Replacements in a minibinder against a Uma2 family endonuclease

The target is a Uma2 family endonuclease from Streptacidiphilus.

Target sequence: MRTQAEIYRHLREYRDALTQEPHFALPEISGGQILMMMSPSPRHDLNALRIQQQLLAQLEGGLVAATLGDVEDENLGVLRRPDVIVVPEAAFDTSDSALDPAEILLAVEIVSPNNPENDYQGKLRDYPAMGIPHYVIIDPRDGTAHHYWKPVAKGGRAVYEAHVPYVFGDVIKVDEWTIDTGALRRYAPEDGE

Starting binder sequence: MINPLEGDILTITVNMELYDKEEIRKIAKRYAEIAKVVIPGLKLIRIRFIDGDEVEIIDEKLN

All structures and binding outcomes here are computational predictions, and none has been measured.

The first candidate makes the replacements I12F+M16L in the starting design, which serves as the reference until a candidate outperforms it. Binder Ile12, on the second strand, rests against target Tyr14 and Ile34, and binder Met16, in a loop, touches target Phe24. Predicted binding with I12F+M16L worsens. No reliable pose emerges, so contacts cannot explain the loss.

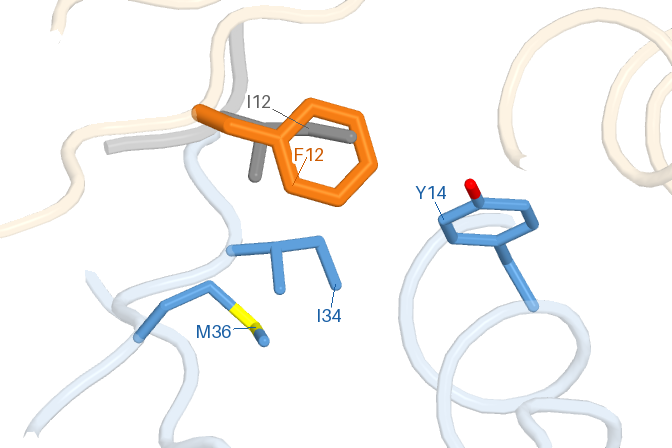
I12F is shown with the old side chain in gray, the new one in orange, and target Tyr14, Ile34 and Met36 in blue. The close-ups each come from a single predicted structure, whose polar contacts are dashed; the text goes by what most predictions agree on, which may be fewer bonds.

In N15Q+R30K, binder Asn15 on the second strand pairs its backbone with target Met36, touches Met37 and hydrogen-bonds to Asn115. Binder Arg30, on the helix, forms a salt bridge with target Glu21. As a result of these replacements, predicted affinity is neither gained nor lost. Gln15 gives up only the hydrogen bond to Asn115, and Lys30 keeps the salt bridge, suggesting that either positive side chain serves.

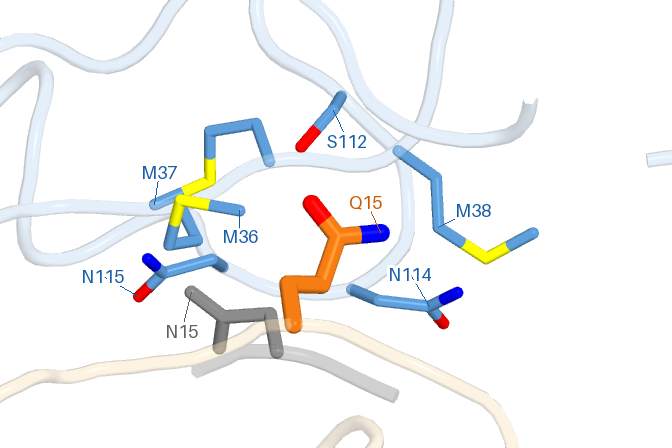
N15Q is shown with target Met36, Met37 and Asn115.

V38E changes a binder helix residue that lies against target Glu13 and Tyr14. Bearing this replacement, the binder is predicted to bind with about the same strength. Glu38 touches target Tyr14 and Ala17, so its methylene groups may stand in for valine.

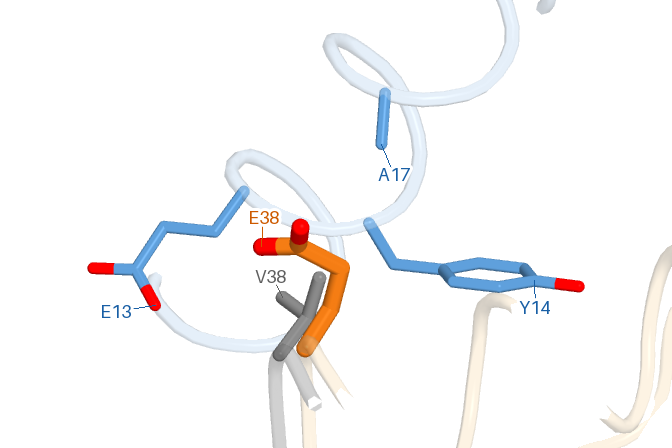
V38E is shown with target Glu13, Tyr14 and Ala17.

L10M+T11S alters the binder's second strand, where Leu10 touches target Tyr14, and Thr11 touches target Gln33 and pairs its backbone with target Ile34. Predicted binding holds. Met10 reaches target Leu11 as well as Tyr14, while Ser11 only grazes its partners, so a gain and a loss may cancel.

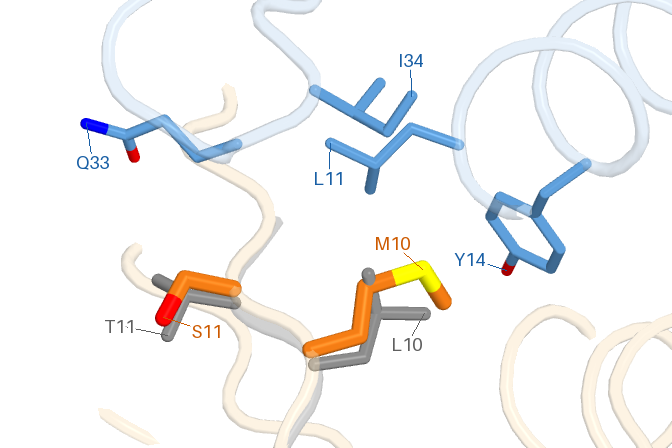
L10M+T11S is shown with target Leu11, Tyr14, Gln33 and Ile34.

N15R returns to binder Asn15, the partner of target Met36, Met37 and Asn115. The replacement brings no real gain or loss of computed affinity. Arg15 keeps all those contacts, although binder Tyr31 leaves target Leu18. The tolerance may reflect the backbone pairing, which many side chains permit.

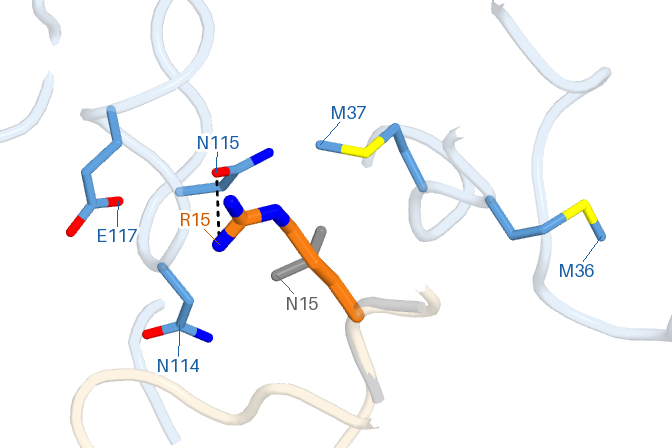
N15R is shown with target Met36, Met37, Asn115 and Glu117.

N15K+I34T changes the same asparagine along with binder Ile34, a helix residue resting on target Tyr14 and Leu18. With both replacements, the binder's modelled binding strength is essentially unchanged, and the starting design remains the reference. Lys15 loses target Asn115, while Thr34 keeps both partners and adds target Ala17. The Asn115 contact appears dispensable.

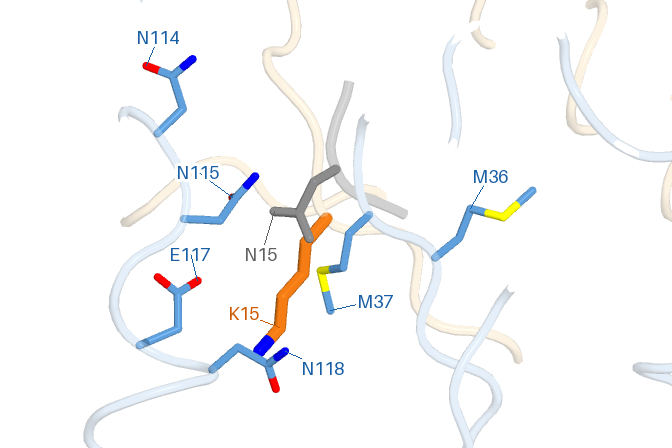
N15K is shown with target Met36, Met37, Asn115 and Glu117.

N3R+P4K alters the binder's first strand, where Asn3 grazes target Ile7 and Pro4 sits against target Gly32. Predicted binding with N3R+P4K improves greatly, and this candidate becomes the reference. Arg3 lies against target Tyr14 and Ile34 and pairs with the backbone of the latter, while Lys4 touches target Gln33.

The pose shifts as well. Binder Met1 pairs with target Met36, and binder Ile2 touches target Leu35, while binder Ile12 and Thr13 lose contacts. In effect, the first strand takes over from the second along the target's strand. Proline lacks a backbone amide hydrogen and fits poorly in strands, so its removal may favor this pairing, but the effects of the two replacements cannot be separated.

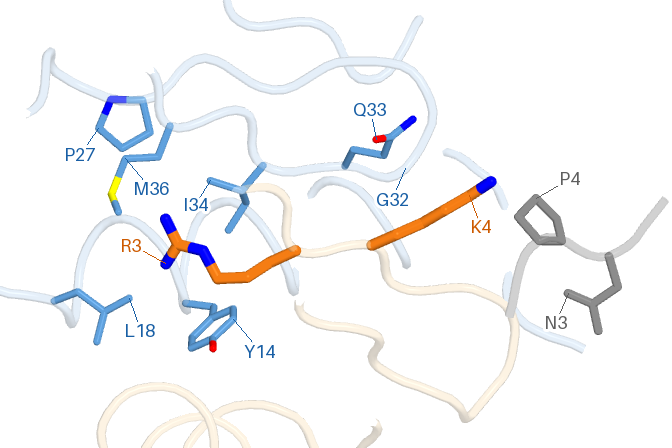
N3R+P4K is shown with target Tyr14, Gly32, Gln33, Ile34 and Met36, with the old binder laid onto the new pose.

In L5S+V38F, binder Leu5 touches target Ile7 and Leu11 and pairs its backbone with Gly32, while binder Val38 touches target Glu13 and Tyr14. As a result of these replacements, much predicted affinity is lost. Phe38 adds target Ala17, but Ser5 merely brushes target Met1, and the pose shifts back toward second-strand pairing. Leucine may be a hydrophobic anchor that small, polar serine cannot replace.

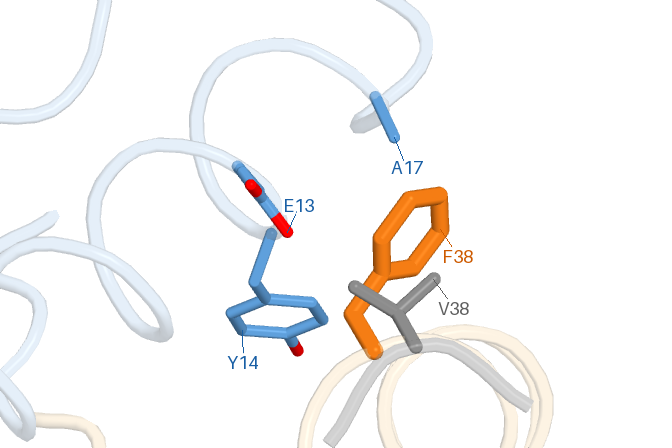
V38F is shown with target Glu13, Tyr14 and Ala17.

D8Y+Y19M changes two binder loop residues: Asp8, which forms a salt bridge with target Arg2, and Tyr19, which rests on target Phe24 and Met38. Bearing these replacements, the binder is expected to bind far less strongly. Tyr8 hardly reaches Arg2, Met19 has no lasting contact, and the second strand again pairs with the target. The lost charge, the lost ring or both could be responsible.

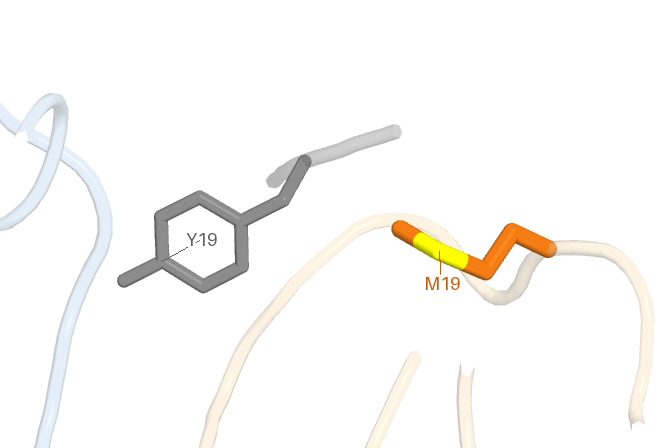
Y19M is shown with the old binder laid onto the new pose and no target residue near enough to draw.

L5D+I24L replaces binder Leu5, which contacts target Ile7, Leu11 and Gly32, and binder Ile24, a helix residue touching target Phe24. Computed binding worsens sharply. Neither new residue stays in contact, and the pose moves toward second-strand pairing. A charged aspartate probably suits the nonpolar patch poorly, though I24L may contribute.

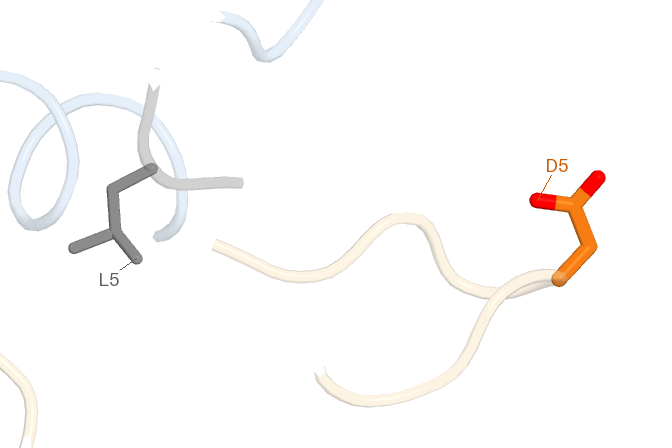
L5D is shown with the old binder laid onto the new pose and no target residue within drawing range.

I34T alone changes the binder helix residue lying on target Tyr14 and Leu18. As a result, predicted affinity is gained, and the reference now carries N3R+P4K+I34T. Thr34 keeps the same partners, and binder Ile24 leaves target Phe24, so the contacts do not explain the gain. The same replacement made no difference alongside N15K in the earlier pose, which suggests that its value depends on context.

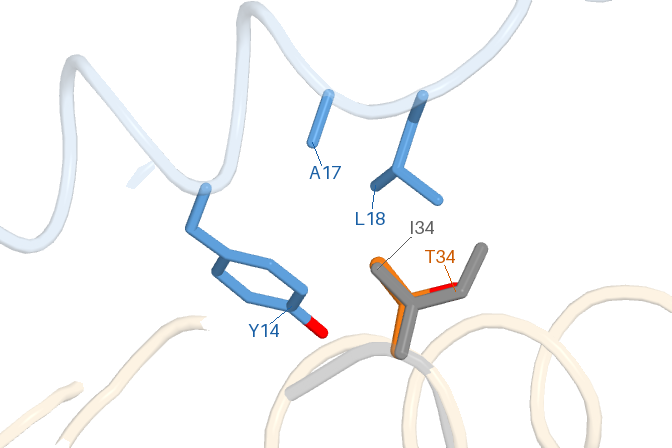
I34T is shown with target Tyr14, Ala17 and Leu18.

In Y19E+A35L, binder Tyr19 touches target Phe24 and Met38, and binder Ala35, on the helix, touches target Tyr14. Bearing these replacements, the binder is predicted to bind much more weakly. It cannot be placed on the target with confidence, so any reason is tentative: glutamate brings charge to a nonpolar patch, and leucine may crowd Tyr14.

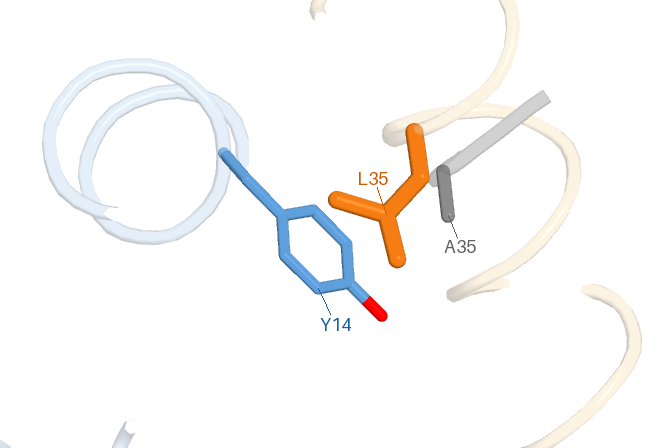
A35L is shown with target Tyr14, with the variant laid onto the earlier design's pose.

L5N+G41A changes binder Leu5, the partner of target Ile7, Leu11 and Gly32, and binder Gly41, a loop residue that skims target Arg2. Modelled binding with L5N+G41A worsens greatly. Neither new residue holds a contact, and in the shifted pose binder Met1 no longer pairs with target Met36. Asparagine is neutral and near leucine in size, which points to lost hydrophobicity, although G41A may also matter.

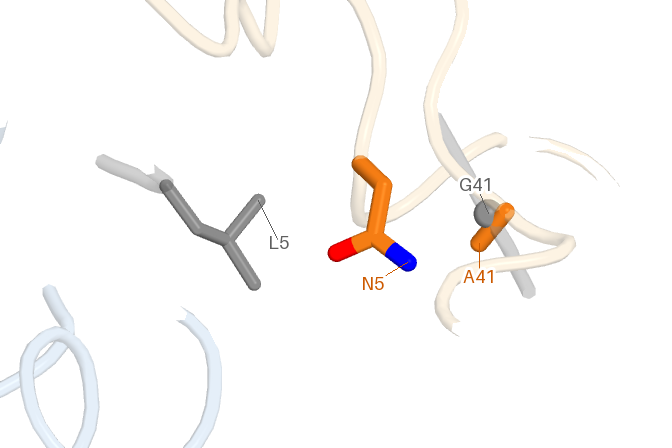
L5N+G41A is shown with the old binder laid onto the new pose and no target residue close enough to appear.

Y31M+A35I alters the binder's helix. Tyr31 touches target Leu18 and Met36, hydrogen-bonds to Glu21 and makes a backbone hydrogen bond to Tyr14, against which binder Ala35 also sits. These replacements bring a large loss of expected affinity. No dependable pose is found. Losing the tyrosine's contacts may be costly, as may enlarging Ala35, a change shared with Y19E+A35L.

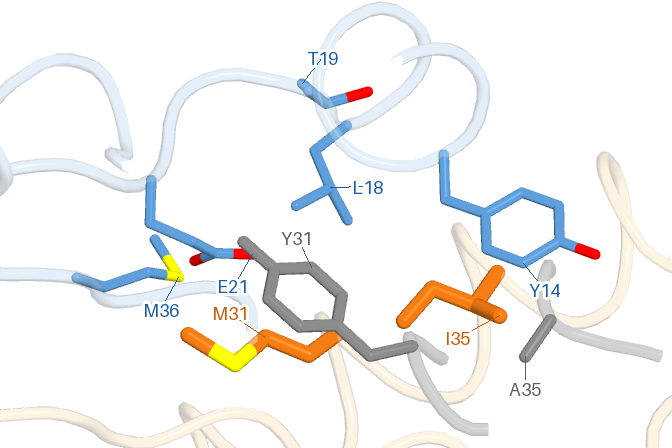
Y31M+A35I is shown with target Tyr14, Leu18, Glu21 and Met36.

In L5S+I39H, binder Leu5 contacts target Ile7, Leu11 and Gly32, and binder Ile39, in a loop, rests on target His10 and Tyr14. With these replacements, the binder is computed to bind far less strongly. His39 keeps both partners and adds a hydrogen bond to the His10 backbone, but Ser5 has no stable contact and second-strand pairing returns. Every polar replacement of Leu5 accompanies a shifted pose and a large predicted loss, making it the likely cause, though it is never changed alone.

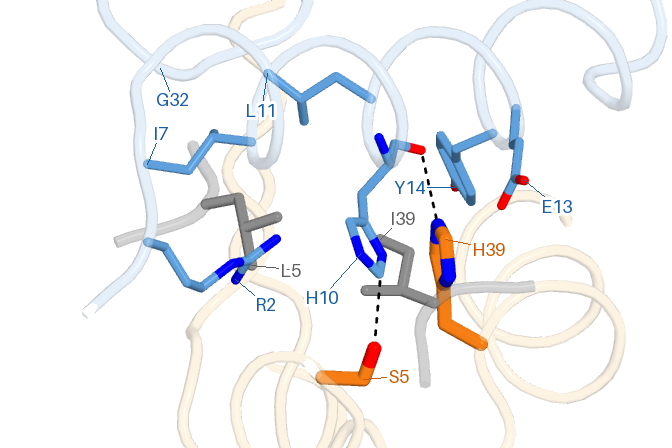
L5S+I39H is shown with target Ile7, His10, Leu11, Tyr14 and Gly32.

R3F+I57V changes binder Arg3, which touches target Tyr14 and Ile34 and pairs with the latter's backbone, and binder Ile57, a fourth-strand residue with no lasting target contact. Predicted binding with R3F+I57V improves, and this candidate becomes the reference. Phe3 keeps those contacts and adds target Leu18 and Met36, while Val57 stays off the interface. Binder Met1 and Ile24 gain target Phe24, and binder Leu18 gains target Met38. Packing is lost between binder Met1 and target Met36, and between binder Thr34 and target Leu18. An aromatic ring plausibly fills the hydrophobic site better than arginine, though a contribution from I57V cannot be excluded.

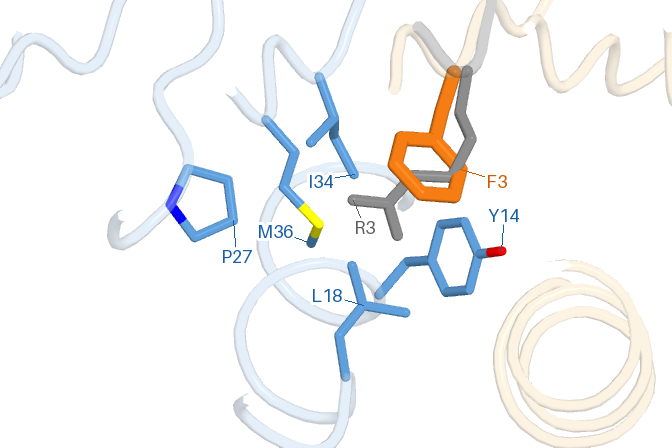
R3F is shown with target Tyr14, Leu18, Pro27, Ile34 and Met36.

The best design overall carries N3F+P4K+I34T+I57V relative to the start. It is predicted to bind far better than the starting design, with a confidently modelled interface.

Final binder sequence: MIFKLEGDILTITVNMELYDKEEIRKIAKRYAETAKVVIPGLKLIRIRFIDGDEVEVIDEKLN

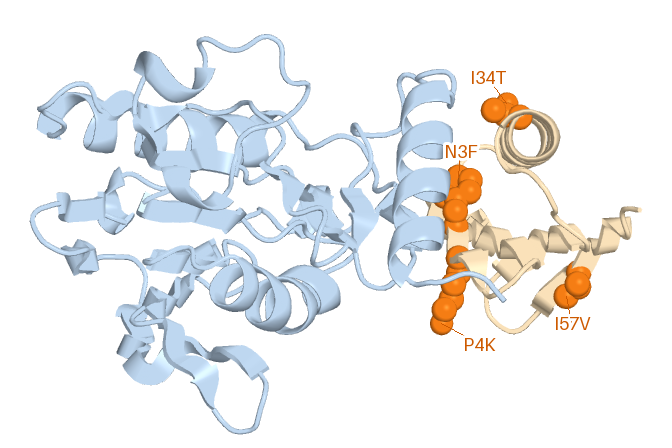
The final complex is shown with the target in pale blue, the binder in pale orange, and side chains that differ from the start as orange spheres.

The predictions favor a binder whose first strand pairs with the target's strand, joining the backbones of binder Met1 and Phe3 to target Met36 and Ile34. Binder position 3 does best with an aromatic side chain among target Tyr14, Leu18, Ile34 and Met36, accompanied by lysine rather than proline at position 4. Position 5 appears to need a hydrophobic side chain such as leucine against target Ile7 and Leu11.

Around that strand, the favored binder surrounds target Tyr14 with Leu10, Tyr31, Thr34, a small Ala35, Val38 and Ile39. It sets aromatic Tyr19 against target Phe24 and Met38, and matches charges by placing Asp8 at target Arg2 and a positive residue 30 at target Glu21. Binder positions 10, 11, 15 and 38 tolerate the replacements tried in the starting pose. The predictions disfavor polar residues at position 5, bulk at position 35, and the removal of Asp8, Tyr19 or Tyr31, although each of these warnings rests on paired replacements.